# Mutating a nanobody against UPF0102 protein EDD77_10779

The target is UPF0102 protein EDD77_10779 from Eubacteriales: MNTQDTGRRGEAAAARYYMNRGYKLLDHNYKTRQGELDLVLQKGELVVIAEVKTRAENAWYRPQEAVTRAKQRRILLAAQSYLQTNGLLEKMIRFDVVEALTLPQGGFAIHCIRDAFQA

The starting nanobody, numbered sequentially along its chain, is: QVQLQESGGGLVQPGGSLRLSCAASGSISSDYNMGWYRQAPGKQREPVAISFSIGVPNYAEPVKGRFTISRDNAQNKVYLQMNSLKPEDTAVYYCWLRDLTTGEESWGQGTQVTVSS

In silico complex, binder last:
């Protein structure tokens, strides 16, 4: 199993996590020259931009890995582009980090860190 | 260099059904989002239904429950089954693809859907 395939499966699990909680997935893997967004989701007036990190099963015994300041800036720039292009600039925006931890029997445990960083 | 070819548009009465098809050809990676946008007269182009590479579809609110997107990854095709059509569905429907490896987007030429009594 290659890491890219596992990463896409983790992103699918994260998307299902939000959709089960009433969010609608607006976009996946939105790219600009300055950055990229893994998941863009919406529930009512709230737009959530979720960075998904897929981790191996044993990784959940390590301290959580933070999104670097450089990565945060790239996400913020890509988010601004997305929101402007799609007429969403007036919505409430939240940036989440989602950990998708592989399980022994397959599938993922999802750990959502709401509001992990701000603009 | 991805070419998209739509088919299946036409004239239909309110309450009717159409199925749109889009075939992608050319240099396509195995990882892409694909789907349908539409543009009604006097309006901006808007998404209708997107089949994301992660296997989750997205539908615009006006079409939810009436339209169904499906995807054939082996043939790089996407289909839009449009049921219970309404005059407000009248638009040019464009096939769209974003290659997730290269970041490049491609658009079809569009197919006209007209719903009138």
């Amino acid at each position: 199993m290659n890491t890219q395939d596992t990463g896409r499966r983790g992103e699918a699990a994260a998307a299902r996590y939000y959709m089960n909680r009433g969010y609608k997935l607006l976009d996946h893997n939105y790219k600009t020259r300055q950055g990229e967004l893994d998941l863009v989701l919406q529930k009512g007036e709230l737009v959530v931009i979720a960075e998904v990190k897929t981790r191996a099963e044993n990784a959940w015994y390590r301290p959580q890995e933070a999104v670097t300041r450089a990565k945060q800036r790239r996400i913020l720039l890509a988010a601004q582009s997305y929101l402007q292009t799609n007429g969403l600039l007036e919505k409430m925006i939240r940036f989440d980090v989602v950990e998708a931890l592989t399980l022994p029997q397959g599938g993922f445990a999802i750990h959502c860190i709401r509001d992990a960083f701000q603009a | 260099q991805v070419q998209l070819q739509e088919s299946g548009g036409g004239l239909v009465q309110p309450g009717g059904s159409l199925r749109l098809s889009c075939a992608a050809s050319g240099s396509i990676s195995s990882d892409y989002n694909m789907g349908w946008y539409r543009q009604a007269p006097g309006k901006q182009r808007e998404p209708v239904a997107i089949s994301f590479s992660i296997g989750v579809p997205n539908y615009a609110e006006p079409v939810k429950g009436r339209f169904t997107i499906s995807r054939d990854n082996a043939q790089n095709k996407v289909y839009l089954q449009m049921n219970s059509l309404k005059p407000e569905d009248t638009a040019v429907y464009y096939c769209w693809l974003r290659d997730l490896t290269t970041g490049e987007e491609s658009w079809g030429q569009g197919t006209q859907v007209t719903v009138s009594s």

All structures and binding effects described here are predicted by computation, and none has been measured.

## 1. N33H and V56H

Do N33H and V56H bring about stronger binding than the starting design has? No, predicted binding weakens. They place histidine rings in the binder's CDR1 and CDR2 loops, but neither design docks convincingly, so no contact can explain the decline.

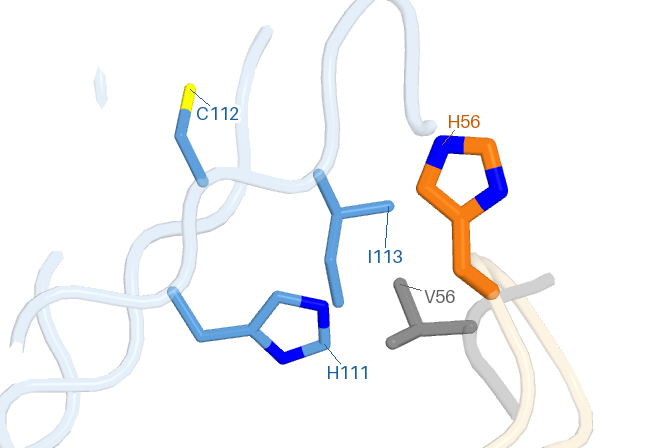
V56H near target H111, C112 and I113, with the old binder laid onto the new pose (old side chain gray, new one orange, target residues blue). The close-ups each come from a single predicted structure, whose polar contacts are dashed; the description keeps to bonds found in a majority of the models.

## 2. S53D and L100Y

Is the variant with S53D and L100Y better, worse or the same? Worse, by prediction. CDR2 gains a negative charge and CDR3 an aromatic ring, while the binder's placement remains uncertain. The starting design stays.

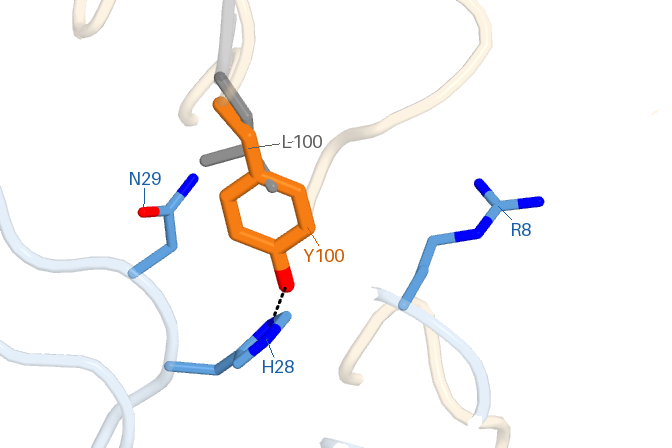
L100Y with target R8, H28 and N29.

## 3. D31S and F52Y

Is binding preserved with D31S and F52Y? No, it is predicted to fall. One mutation removes a CDR1 charge and the other adds a hydroxyl to a CDR2 ring. Without a reliable complex, we cannot say which matters.

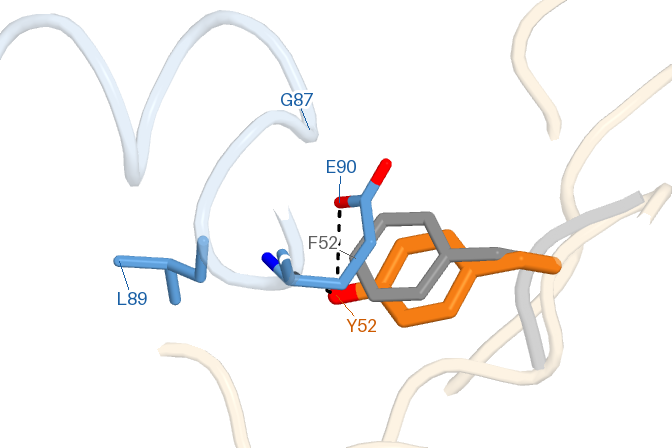
F52Y near target G87, L89 and E90, with the old binder laid onto the new pose.

## 4. S53M

What does S53M do to binding? It impairs it, in the model. A long, nonpolar side chain replaces a small hydroxyl-bearing one in CDR2, and the binder still finds no definite site.

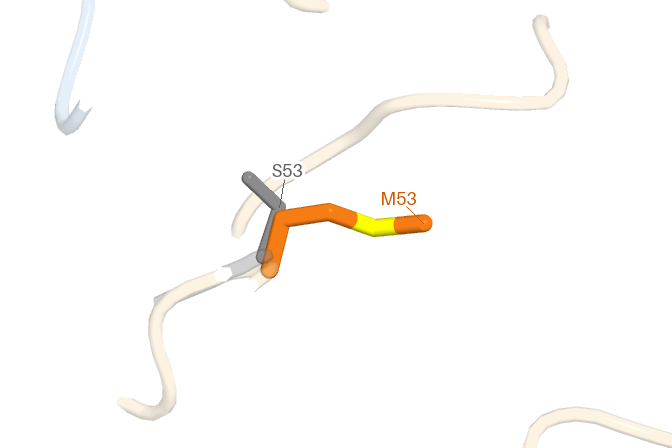
S53M, with the old binder laid onto the new pose and no target residue near enough to draw.

## 5. L100F

Suppose someone says that L100F makes a better binder: do you agree? The prediction disagrees; it binds worse. This CDR3 position stays hydrophobic and becomes aromatic, but the docking is too doubtful to reveal a cause.

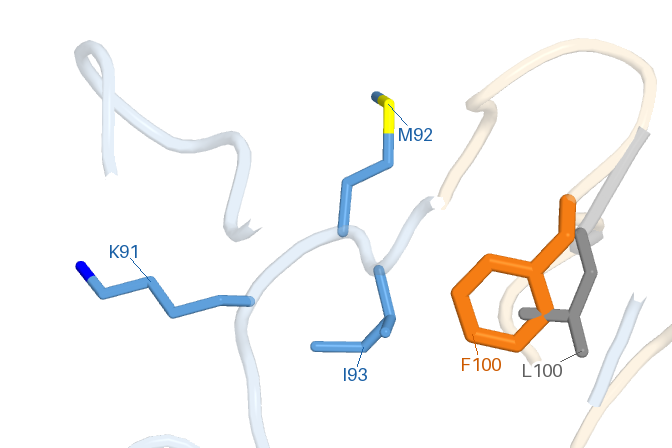
L100F near target K91, M92 and I93, with the old binder laid onto the new pose.

## 6. F52Y and I54L

Do F52Y and I54L together strengthen binding? No, computed binding weakens. These conservative CDR2 mutations add a hydroxyl and move a side-chain branch, without giving a trustworthy pose. The starting sequence remains the best design so far.

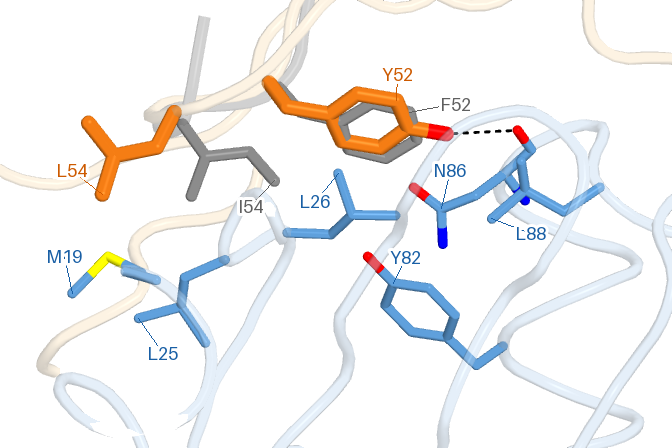
I54L and F52Y near target M19, L25, L26 and Y82, with the old binder laid onto the new pose.

## 7. P57T

Is P57T better, worse or the same for binding? Far better, the model says, and it is carried forward. The nanobody now docks in a definite way, yet its T57 makes no lasting contact with the target.

The benefit is therefore probably indirect. Proline restricts the backbone and lacks an amide hydrogen, so replacing it may let CDR2 take a shape that presents its other residues to the target.

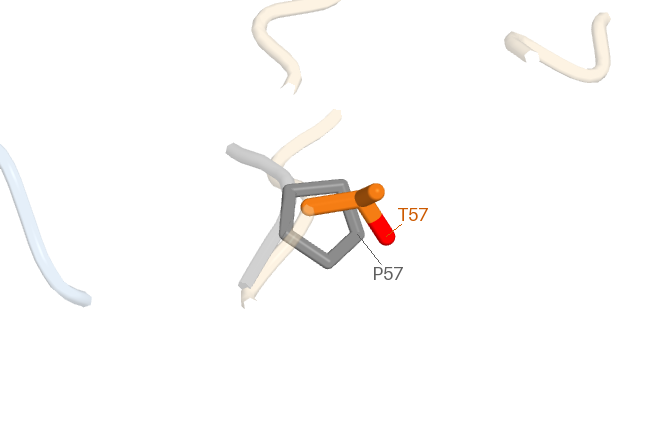
P57T, with no target residue near enough to draw.

## 8. N58S and E105Q

Is binding preserved with N58S and E105Q? It is preserved and greatly improved in the prediction, so both mutations stay. In CDR2, S58 keeps the hydrogen bond that asparagine made to the backbone of target L25, and also rests against that residue. Position 105 in CDR3 loses its charge and has no regular target partner before or after.

Elsewhere, binder N33 gains a hydrogen bond to target D27, and binder S53 gains one to target R8. Binder F52 picks up target L26 and leaves H28, while binder D31 stops pressing against R8. The interface seems to settle differently, though neither mutation can be credited alone.

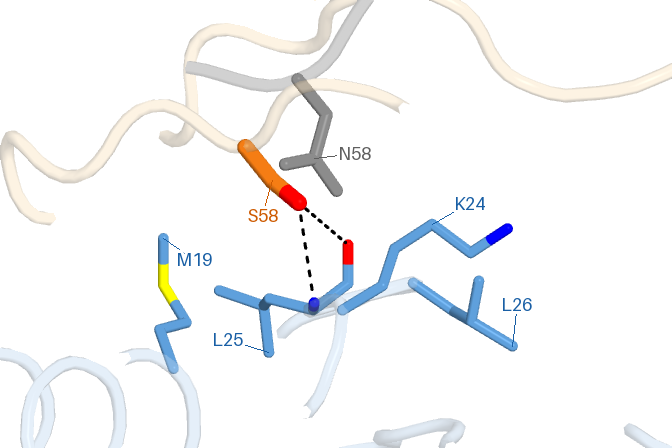
N58S with target M19, K24, L25 and L26.

## 9. I54L and Q105A

What do I54L and Q105A do to binding? They are predicted to improve it, and this becomes the best design so far. Binder I54 lies against R8 and A12 on a target helix and H28 on a strand; leucine keeps these and also reaches E11. Branching farther from the backbone may help it fit between helix and strand. A105, like glutamine, stays out of steady contact.

Binder F52 regains target H28, and binder N33 now leans on H28 and hydrogen-bonds to its side chain instead of its backbone. Binder V56 and L100 lose touch with target A12 and N29, respectively. The gain belongs to the pair of mutations.

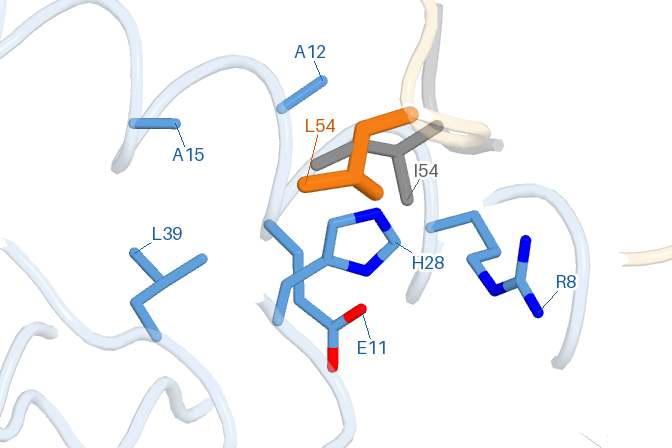
I54L with target R8, E11, A12 and H28.

## 10. S53G and S58T

Would you agree that S53G with S58T makes a better binder? The model disagrees; it binds far worse, and the pose becomes unreliable. In the best design so far, binder S53 hydrogen-bonds to target R8, while S58 now only grazes target K24 and L25. Glycine removes the hydroxyl and may loosen CDR2, and threonine adds a branch beside the target strand. Either could be responsible.

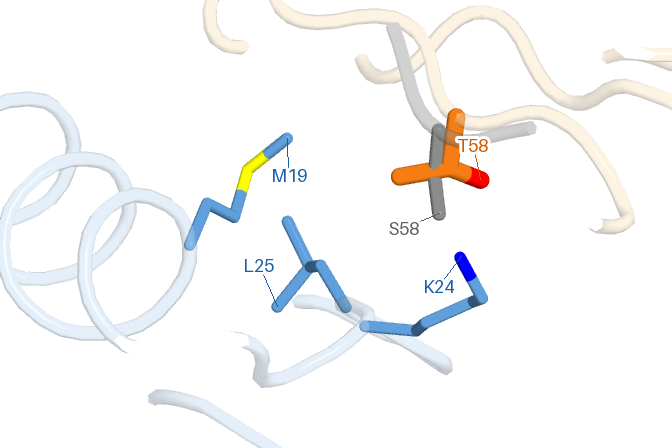
S58T with target M19, K24 and L25.

## 11. L54I and S58N

Do L54I and S58N give stronger binding? No, predicted binding weakens sharply. Isoleucine keeps target A12 and H28 but loses R8 and E11. Asparagine lies against target L25 and hydrogen-bonds to its backbone, and binder V56 and L100 also gain contacts along the strands.

Meanwhile, the hydrogen bonds from binder S53 to target R8 and from the binder's G55 backbone to target R16 disappear, as does N33's packing against H28. Extra strand contacts apparently cannot make up for a looser hold on the helix.

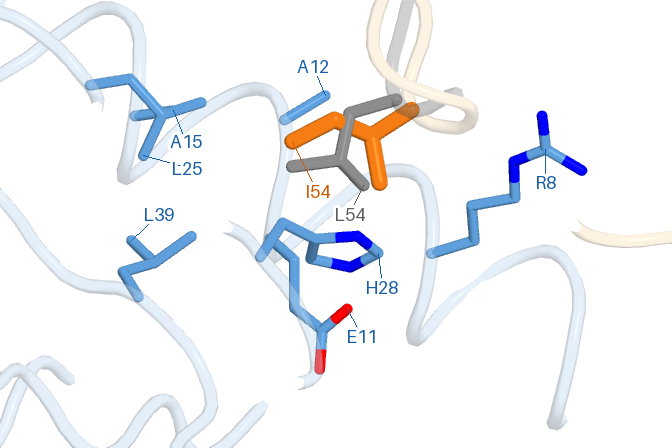
L54I with target R8, E11, A12 and H28.

## 12. Y59F and R98A

Is the variant with Y59F and R98A better, worse or the same? Far worse, as computed, with no dependable docking. Binder Y59 in CDR2 merely brushes target K24. R98 in CDR3, however, forms a salt bridge with target D27, lies against D27 and Y30, and hydrogen-bonds to the backbone of H28 and N29. Alanine can do little of this, making it the likelier cause, although the step does not separate the mutations.

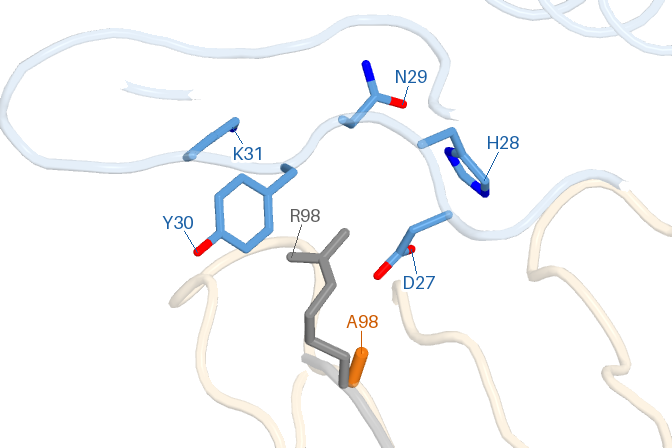
R98A near target D27, H28, N29 and Y30, with the variant laid onto the earlier design's pose.

## 13. F52T and R98W

Does binding survive F52T and R98W? It is greatly reduced in the prediction, and the binder's placement becomes uncertain. Binder F52 covers target L25 through H28, a stretch that threonine is probably too small to span. Tryptophan offers bulk at 98 but no positive charge for target D27. Both mutations plausibly weaken the hold on the same strand.

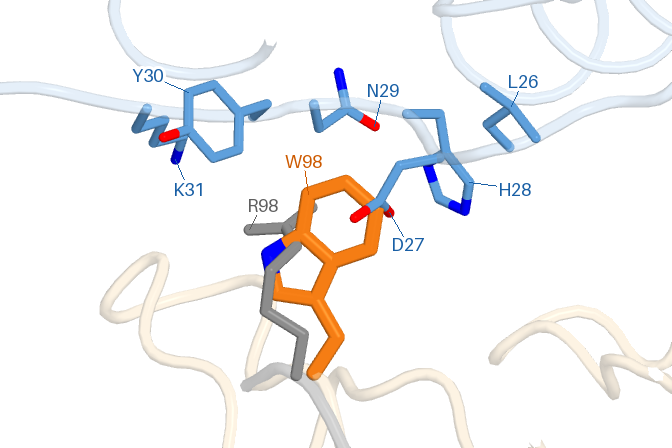
R98W near target D27, H28, N29 and Y30, with the variant laid onto the earlier design's pose.

## 14. S53D

What does S53D alone do to binding? It is predicted to impair it severely. Serine's hydrogen bond to target R8 becomes a salt bridge, which sounds attractive. But binder N33 loses its hydrogen bond to target D27 and its hold on the H28 side chain, bonding to the H28 backbone instead. New contacts between binder L100 and target N29 do not compensate.

Binder D31 already pairs with R8, so another acid may add little while disturbing its neighbors. A salt bridge has to be judged along with what shifts around it.

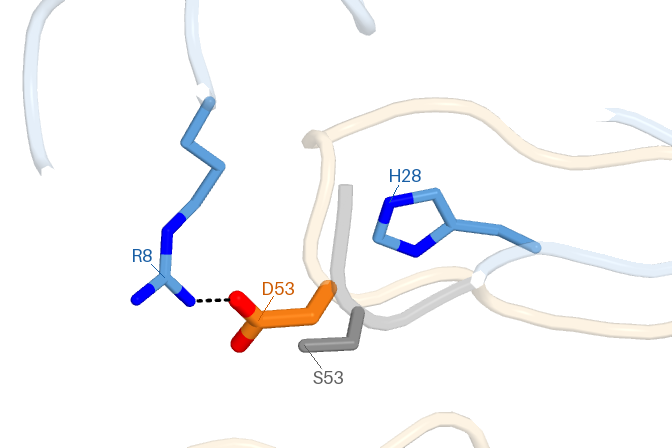
S53D with target R8 and H28.

## 15. R98K

Would you accept that R98K makes a better binder? The prediction says no; it binds far worse. Lysine keeps the salt bridge with target D27 but loses the packing against D27 and Y30 and the hydrogen bonds to the H28 and N29 backbone. Binder N33 also loses its bond to D27 and its packing against H28.

Charge alone thus seems insufficient. Arginine's flat guanidinium group can donate hydrogen bonds across a wider span than lysine's amine, and alanine and tryptophan cannot reproduce that either.

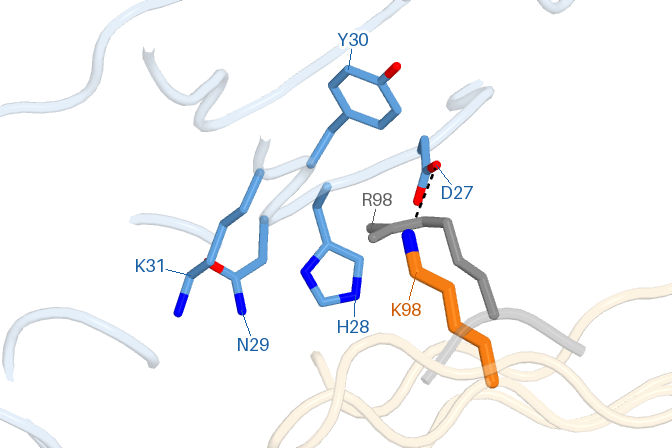
R98K with target D27, H28, N29 and Y30.

## 16. L54I

Does L54I by itself bring stronger binding? No, modelled binding weakens. Isoleucine still touches target R8, A12 and H28 but misses E11. Binder N33 slips from the H28 side chain to its backbone, and binder R98 packs less closely with target D27, although V56 gains target A12 and L25.

With alanine at 105 in both designs, this step isolates a preference for leucine. The two side chains are isomers, so shape is the likely reason.

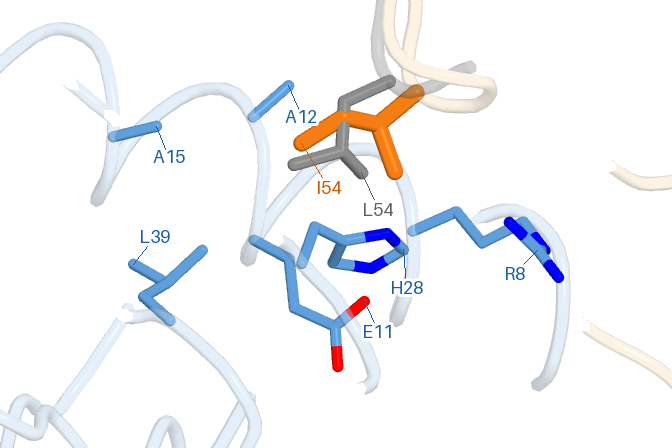
L54I with target R8, E11, A12 and H28.

## 17. N33R and L54I

Is the variant with N33R and L54I better, worse or the same? Far worse, by prediction, and no credible pose remains. Binder N33 fits against target H28 and hydrogen-bonds to it and to D27. Arginine could in principle pair with D27, but may be too long for a spot that binder R98 also serves. Since L54I alone costs less, N33R probably adds to the loss.

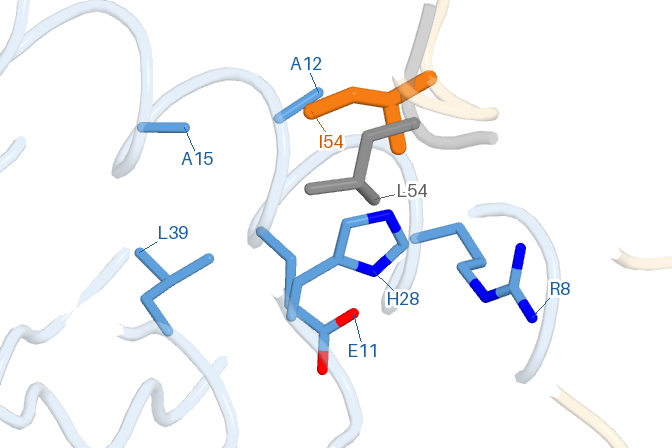
L54I near target R8, E11, A12 and H28, with the variant laid onto the earlier design's pose.

## 18. D31K and L54I

Is binding preserved with D31K and L54I? No, it is predicted to drop steeply. Binder D31 forms a salt bridge with target R8, whereas lysine hardly meets it. Isoleucine loses target R8 and E11, and binder N33 and F52 lose their packing against H28, despite gains at V56. The drop exceeds that of L54I alone, consistent with like charges pushing CDR1 away from R8.

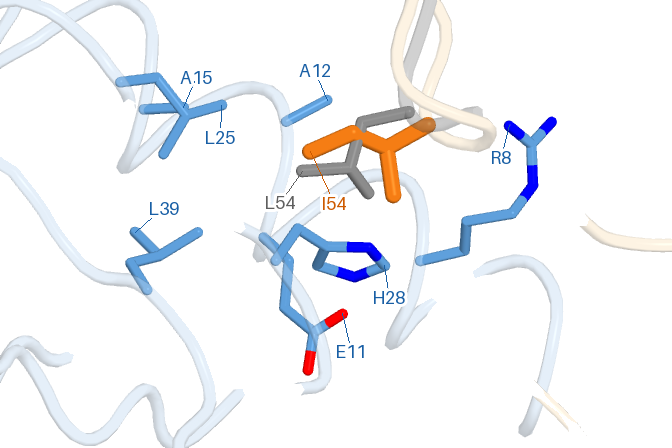
L54I with target R8, E11, A12 and H28.

## What this target asks of a binder

The best design overall comes from step 9 and carries I54L, P57T, N58S and E105A. It docks with confidence and is predicted to bind far better than the start.

Its sequence is: QVQLQESGGGLVQPGGSLRLSCAASGSISSDYNMGWYRQAPGKQREPVAISFSLGVTSYAEPVKGRFTISRDNAQNKVYLQMNSLKPEDTAVYYCWLRDLTTGEASWGQGTQVTVSS

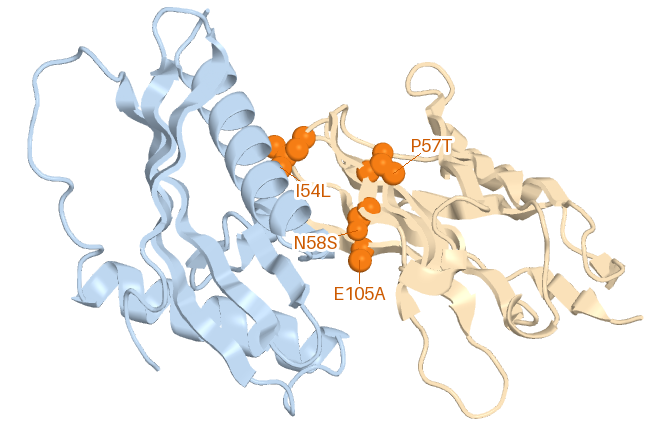
The whole final complex, with the target pale blue, the binder pale orange and side chains that differ from the start as orange spheres.

The predictions favor a binder that holds the target's helix and neighboring strand together. On the strand, they favor arginine at binder 98 for target D27, Y30 and the H28–N29 backbone, and a compact amide at 33 for D27 and H28. Aromatic F52 covers L25 through H28, and W96 rests against D27.

On the helix, they favor an acid at binder 31 and a small neutral hydroxyl at 53, both facing target R8, with leucine at 54 bridging to H28. The binder's G55 backbone bonds to target R16, and hydrophobic V56 lies against R16 and M19. Threonine at 57 appears to help indirectly, while serine at 58 and alanine at 105 are supported only in combination with other mutations.

The predictions argue against proline at 57, lysine at 98, aspartate at 53 and isoleucine at 54, and, less directly, against positive charge at 31 or 33. Above all, they disfavor gaining a new contact at the expense of the network around target R8, D27 and H28.